# Designing a minibinder against a DUF7693 protein

A histidine on one of the target's helices marked this site, offering a ring for both packing and hydrogen bonding amid leucines and charged side chains. The target was a DUF7693 domain-containing protein from Gammaproteobacteria, and the binder was a helical miniprotein of 76 residues.

Target sequence: MPCVSSREAWQCLRDAALGILALDIVARLPDGQIEVHVDGWSLSLLLDGEGLACCTGCQSPDGRQADLEQWHRYGTNPVDHLSIWERDRIEQLLKPIPIPL

Starting binder sequence: SRMRRELEEIYEEMRRLIREEDRPELRRLFEELRRGRSEEEKERVYRRIVDRFRGVGLAFQILLVKLKRVLRRFAQ

Every structure and binding effect described here was computed rather than measured.

## Trial 1: positions 55, 69 and 72

Lysine in place of the binder's Gly55 and Arg69, with tyrosine in place of Arg72, was predicted to destabilize the complex. On binder helix 4, Arg69 had formed salt bridges with target Asp48 and Glu50, and Arg72 with Asp80. The loop residue Gly55 had made a backbone hydrogen bond to target Glu69. The variant could not be placed reliably, so lost charge pairing was only a possible cause.

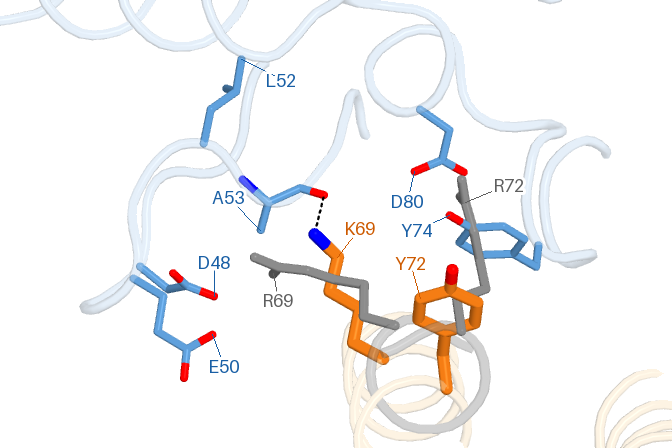
Lysine in place of Arg69 and tyrosine in place of Arg72 (old side chains gray, new orange), near target Asp48, Glu50 and Asp80 (blue). Dashes in these pictures mark polar contacts in a single prediction; the text goes by what most predictions agree on, which may be fewer bonds.

## Trial 2: positions 61 and 65

Tryptophan in place of Gln61 and serine in place of Val65, both on helix 4, gave a predicted loss. Gln61 had lain against target Leu68, Glu69 and His72, hydrogen bonding to the histidine, while Val65 had covered target Cys54 and Leu68. Small, polar serine may have suited that nonpolar patch poorly, but no dependable structure emerged and neither substitution was tested alone.

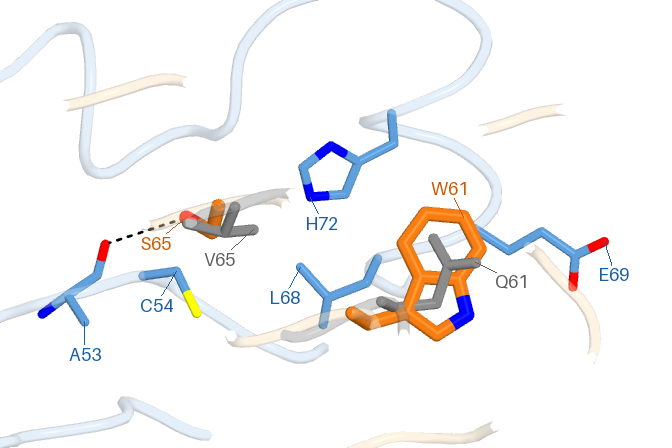
Tryptophan in place of Gln61 and serine in place of Val65, with target Cys54, Leu68 and His72.

## Trial 3: positions 55, 61 and 64

With proline in place of Gly55, arginine in place of Gln61 and valine in place of Leu64, the prediction was a loss. Leu64, like Gln61, had rested on target His72. Proline restricts the backbone, arginine adds charge and valine shortens the reach, but the uncertain model could not separate these effects.

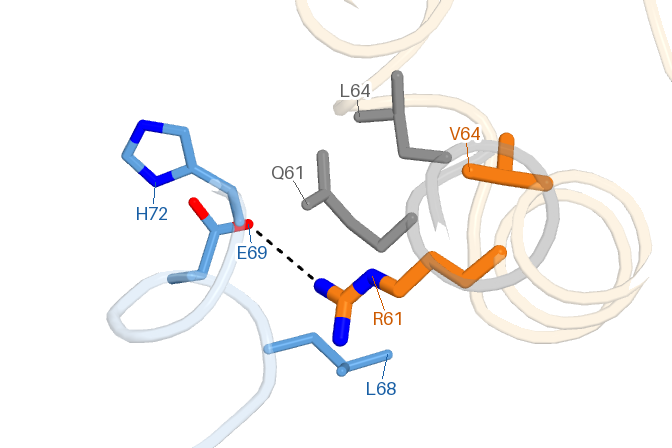
Arginine in place of Gln61 and valine in place of Leu64, beside target Leu68, Glu69 and His72.

## Trial 4: position 58

Alanine in place of Leu58 left predicted stability about the same and was not kept. This helix 4 leucine had only grazed target Gln33, Thr56 and Leu68, so it probably contributed little, although the variant's placement was uncertain.

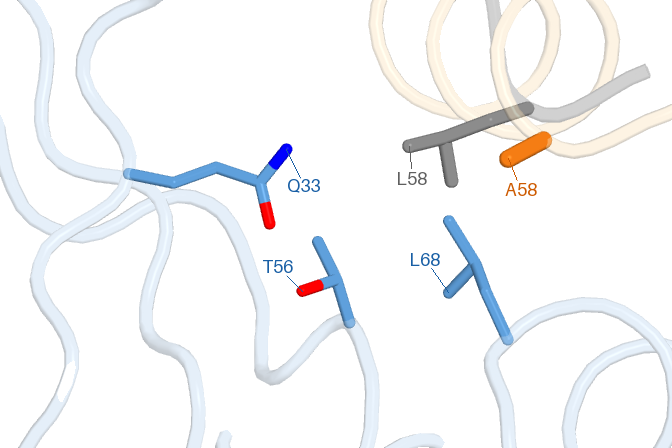
Alanine in place of Leu58, near target Gln33, Thr56 and Leu68.

## Trial 5: positions 64 and 73

Tyrosine in place of Leu64 and methionine in place of the binder's Arg73 were predicted to destabilize the complex. Neutral methionine could not keep the arginine's salt bridge to target Glu50, and tyrosine put more bulk where leucine had met target His72. Either could have mattered, and no reliable structure settled it.

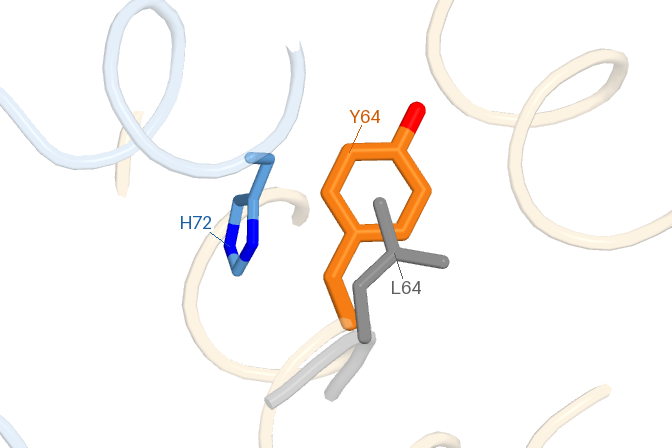
Tyrosine in place of Leu64, beside target His72.

## Trial 6: position 43

Arginine in place of Glu43 brought a predicted gain, and this variant replaced the start as the best design so far. Neither side chain at this helix 3 position held a steady target contact, but nearby binder Arg47 gained a hydrogen bond to the backbone of target Arg73. The benefit therefore seemed indirect.

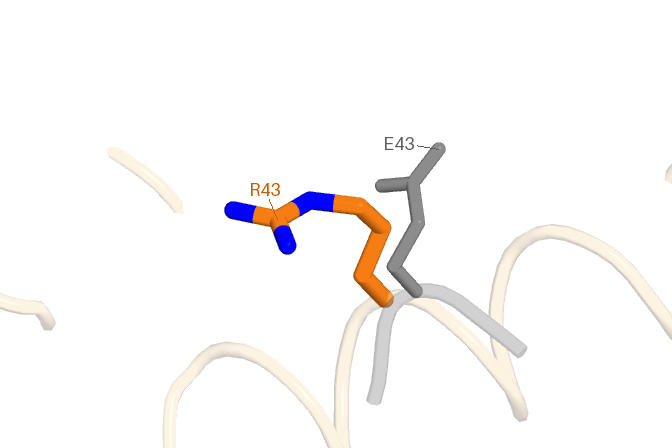
Arginine in place of Glu43, with no target residue near enough to draw.

## Trial 7: positions 23, 47 and 68

Glutamate in place of both Arg23 and Arg47, with asparagine in place of Lys68, produced a large predicted loss. Arg47 had hydrogen bonded to the backbone of target His72 and Arg73, and Lys68, on helix 4, had paired with target Asp80. Arg23, on helix 2, had no lasting contact. The variant found no convincing position on the target.

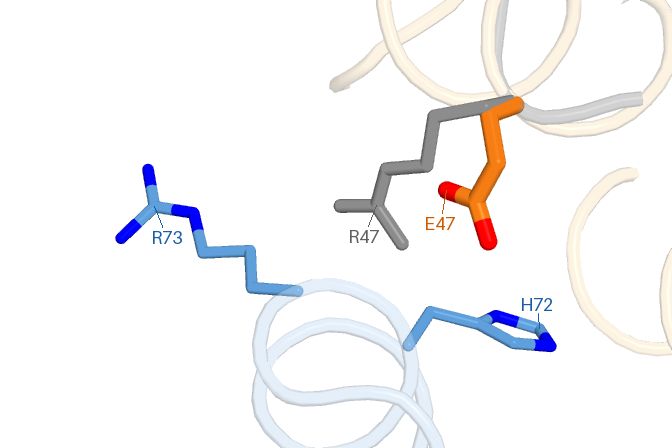
Glutamate in place of Arg47, laid onto the earlier design's pose, with target His72 and Arg73.

## Trial 8: position 64

Glutamine in place of Leu64 was predicted to destabilize the complex strongly. Although the resulting geometry was uncertain, this lone substitution suggested that the design relied on leucine's nonpolar shape, either against target His72 or within its own fold.

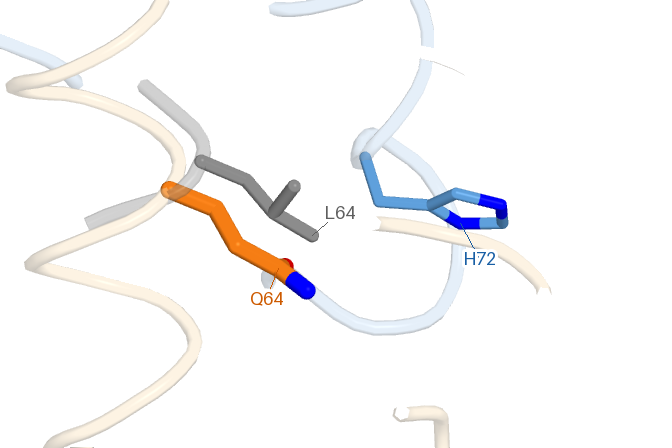
Glutamine in place of Leu64, next to target His72.

## Trial 9: positions 37, 47 and 68

Leucine in place of Arg37, glutamate in place of Arg47 and asparagine in place of Lys68 led to a large predicted loss, without a trustworthy structure. The loop residue Arg37 had no steady target partner. As in trial 7, giving up both Arg47's backbone bonds and Lys68's salt bridge may have been costly in this particular design.

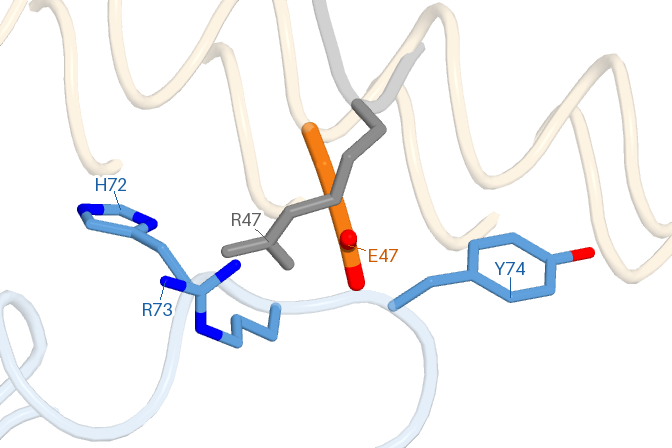
Glutamate in place of Arg47, near target His72, Arg73 and Tyr74.

## Trial 10: positions 6, 59 and 68

Arginine in place of Glu6, glutamine in place of Ala59 and asparagine in place of Lys68 were predicted to stabilize the complex, and all were kept. From helix 1, Arg6 formed a new salt bridge with target Glu50, while binder Lys66 gained one with Asp48. Gln59 made no steady contact, and Asn68 gave up target Asp80, merely brushing Gly75 and Thr76. Better pairing with the acidic loop plausibly outweighed that sacrifice, though no substitution was isolated.

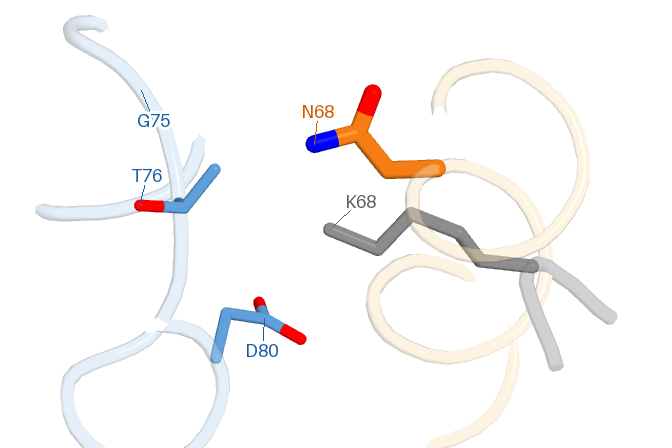
Asparagine in place of Lys68, with target Gly75, Thr76 and Asp80.

## Trial 11: position 47

Glutamate in place of Arg47 yielded a large predicted gain and was carried forward. By now Arg47 had hardly reached target Arg73, a like charge. Glu47 formed a salt bridge with it and hydrogen bonded to the backbone of target Tyr74. The binder shifted, bringing its Glu39 and Arg43 against Tyr74, while Ile62 and Leu64 left target Leu46 and His72, respectively.

Glu47 and Asn68 had also appeared together in trials 7 and 9. This design had Arg6 and Gln59 and retained Arg23 and Arg37, so the surrounding sequence apparently decided the outcome.

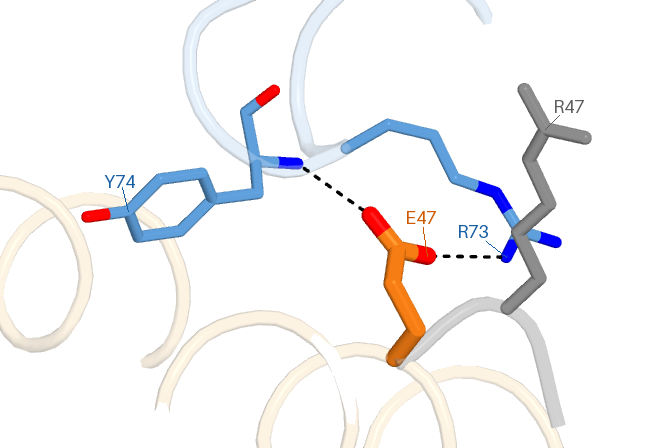
Glutamate in place of Arg47, beside target Arg73 and Tyr74.

## Trial 12: positions 58 and 61

Phenylalanine in place of Leu58 and methionine in place of Gln61 gave a predicted gain, and both entered the best design so far. Phe58 only skimmed target Gln33 and Leu68. Met61 lay across target Leu68, Glu69 and His72, trading glutamine's hydrogen bond to Glu69 for packing, and binder Ile62 regained target Leu46. Flexible, nonpolar methionine may have fitted this surface better, but the credit belonged to the pair.

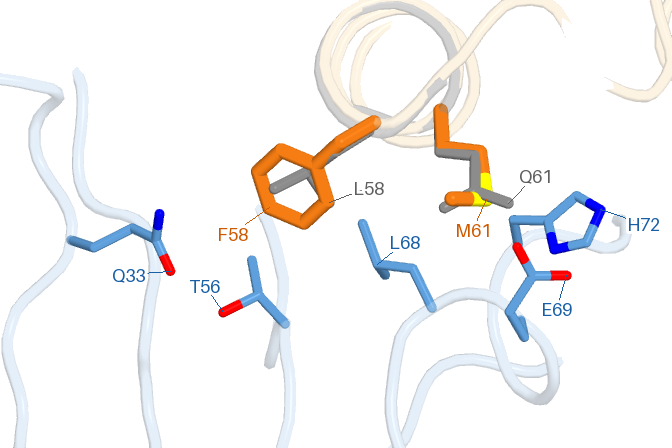
Methionine in place of Gln61 and phenylalanine in place of Leu58, with target Gln33, Leu68, Glu69 and His72.

## Trial 13: position 43

Serine in place of Arg43 made no appreciable difference to predicted stability, so arginine stayed. Both residues leaned on target Tyr74, suggesting that this contact needed neither length nor positive charge.

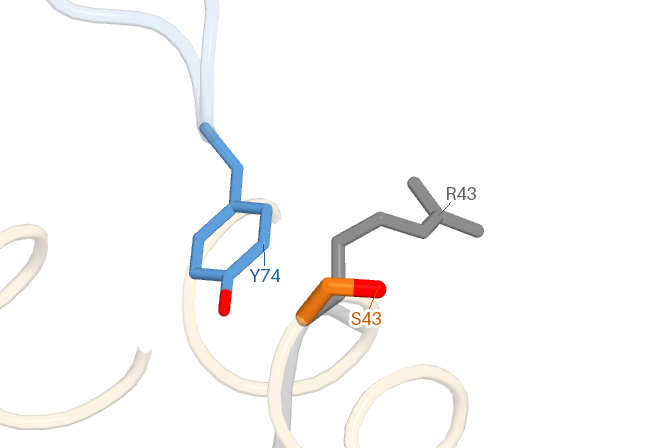
Serine in place of Arg43, near target Tyr74.

## Trial 14: positions 39, 51 and 69

Aspartate in place of Glu39, glycine in place of Asp51 and lysine in place of Arg69 were predicted to destabilize the complex greatly. Asp39 preserved the contacts with target Tyr74, but Gly51 lost a salt bridge to target Arg73 and may have loosened helix 3. Lys69 lost the pairing with target Asp48 and sat near the positive target Arg87, while binder Arg72 let go of Asp80. Disrupted charge pairing was a likely cause, though no single substitution could be blamed.

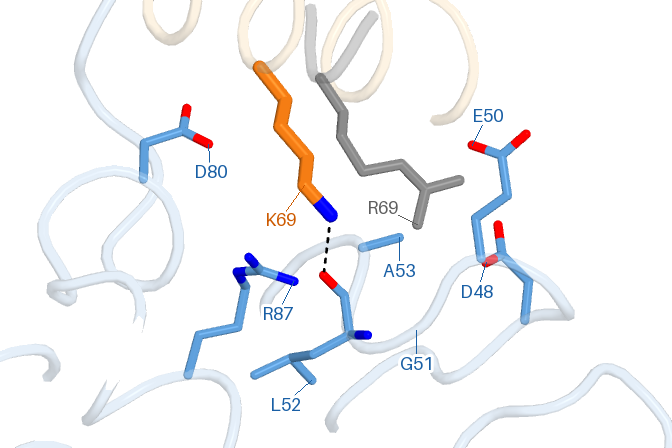
Lysine in place of Arg69, among target Asp48, Glu50, Leu52, Asp80 and Arg87.

## Trial 15: positions 46 and 61

For lysine in place of Tyr46 with glutamine in place of Met61, the predicted loss was large. On helix 3, Lys46 kept the hydrogen bond to the backbone of target His72 but lost the ring's packing against target Arg73 and Tyr74. Binder Glu39 and Arg43 also left Tyr74. Gln61 still reached target Leu68, Glu69 and His72, so the missing ring was a plausible, unproven cause.

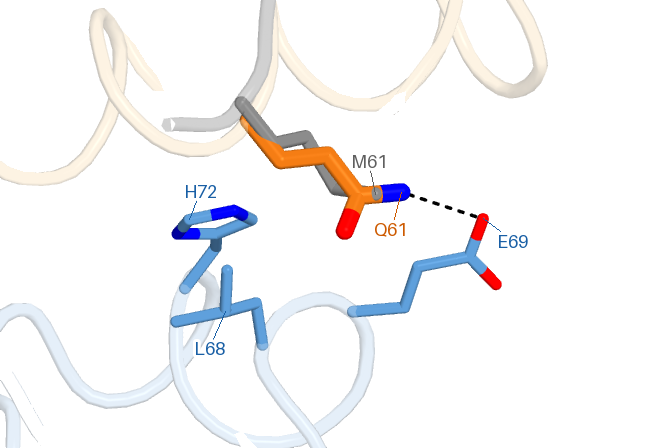
Glutamine in place of Met61, with target Leu68, Glu69 and His72.

## Trial 16: position 61

Tyrosine in place of Met61 was predicted to be roughly neutral and was not adopted. It covered target Leu68, Glu69 and His72 as methionine had, and added a hydrogen bond to Glu69. Covering this surface seemed to matter more than the extra bond.

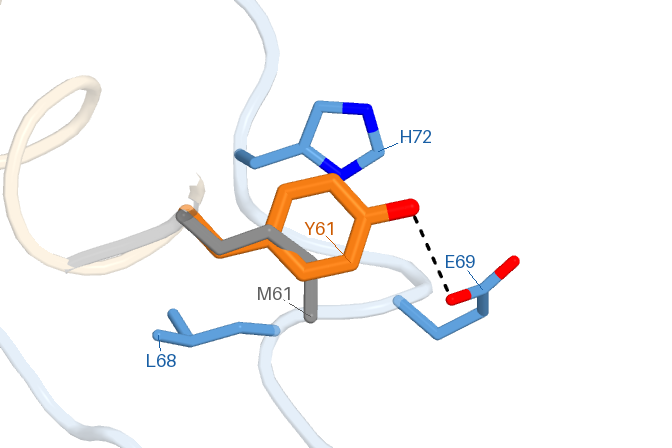
Tyrosine in place of Met61, beside target Leu68, Glu69 and His72.

## What the target wanted from a binder

The best design overall came from trial 12, a large predicted gain over the start with a confidently modelled interface. It carried Arg6, Arg43, Glu47, Phe58, Gln59, Met61 and Asn68.

Final binder sequence: SRMRRRLEEIYEEMRRLIREEDRPELRRLFEELRRGRSEEEKRRVYERIVDRFRGVGFQFMILLVKLNRVLRRFAQ

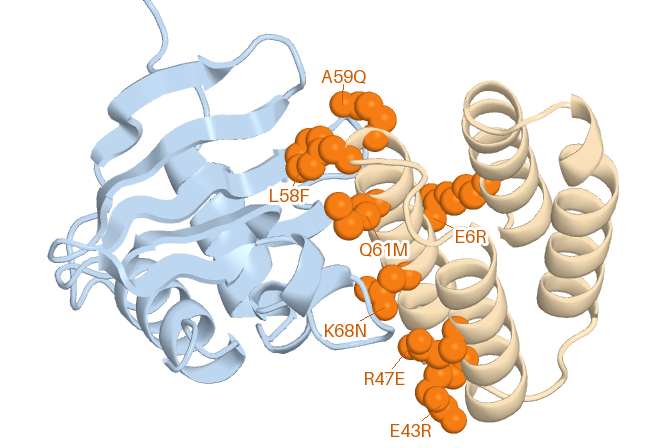
The final complex, with the target pale blue, the binder pale orange and side chains that differ from the start as orange spheres.

The predictions favored charges matched to each patch. Positive binder residues met the target's acids: Arg6 at Glu50, Lys66 and Arg69 at Asp48, and Arg72 at Asp80. Acidic Glu47 and Asp51 met target Arg73, while aromatic Tyr46 and hydrogen-bonding Glu39 engaged target Tyr74. Position 61 was best served by methionine or tyrosine across target Leu68, Glu69 and His72, supported by nonpolar Ile62 and Val65.

The predictions disfavored glutamine at binder position 64, at least while leucine there touched His72. They also went against combinations that broke the salt bridges of Asp51, Arg69 and Arg72, removed the Tyr46 ring or made position 65 small and polar. Glutamate at position 47 was favored in only one sequence setting, so such a charge reversal needed judging alongside the rest of the binder.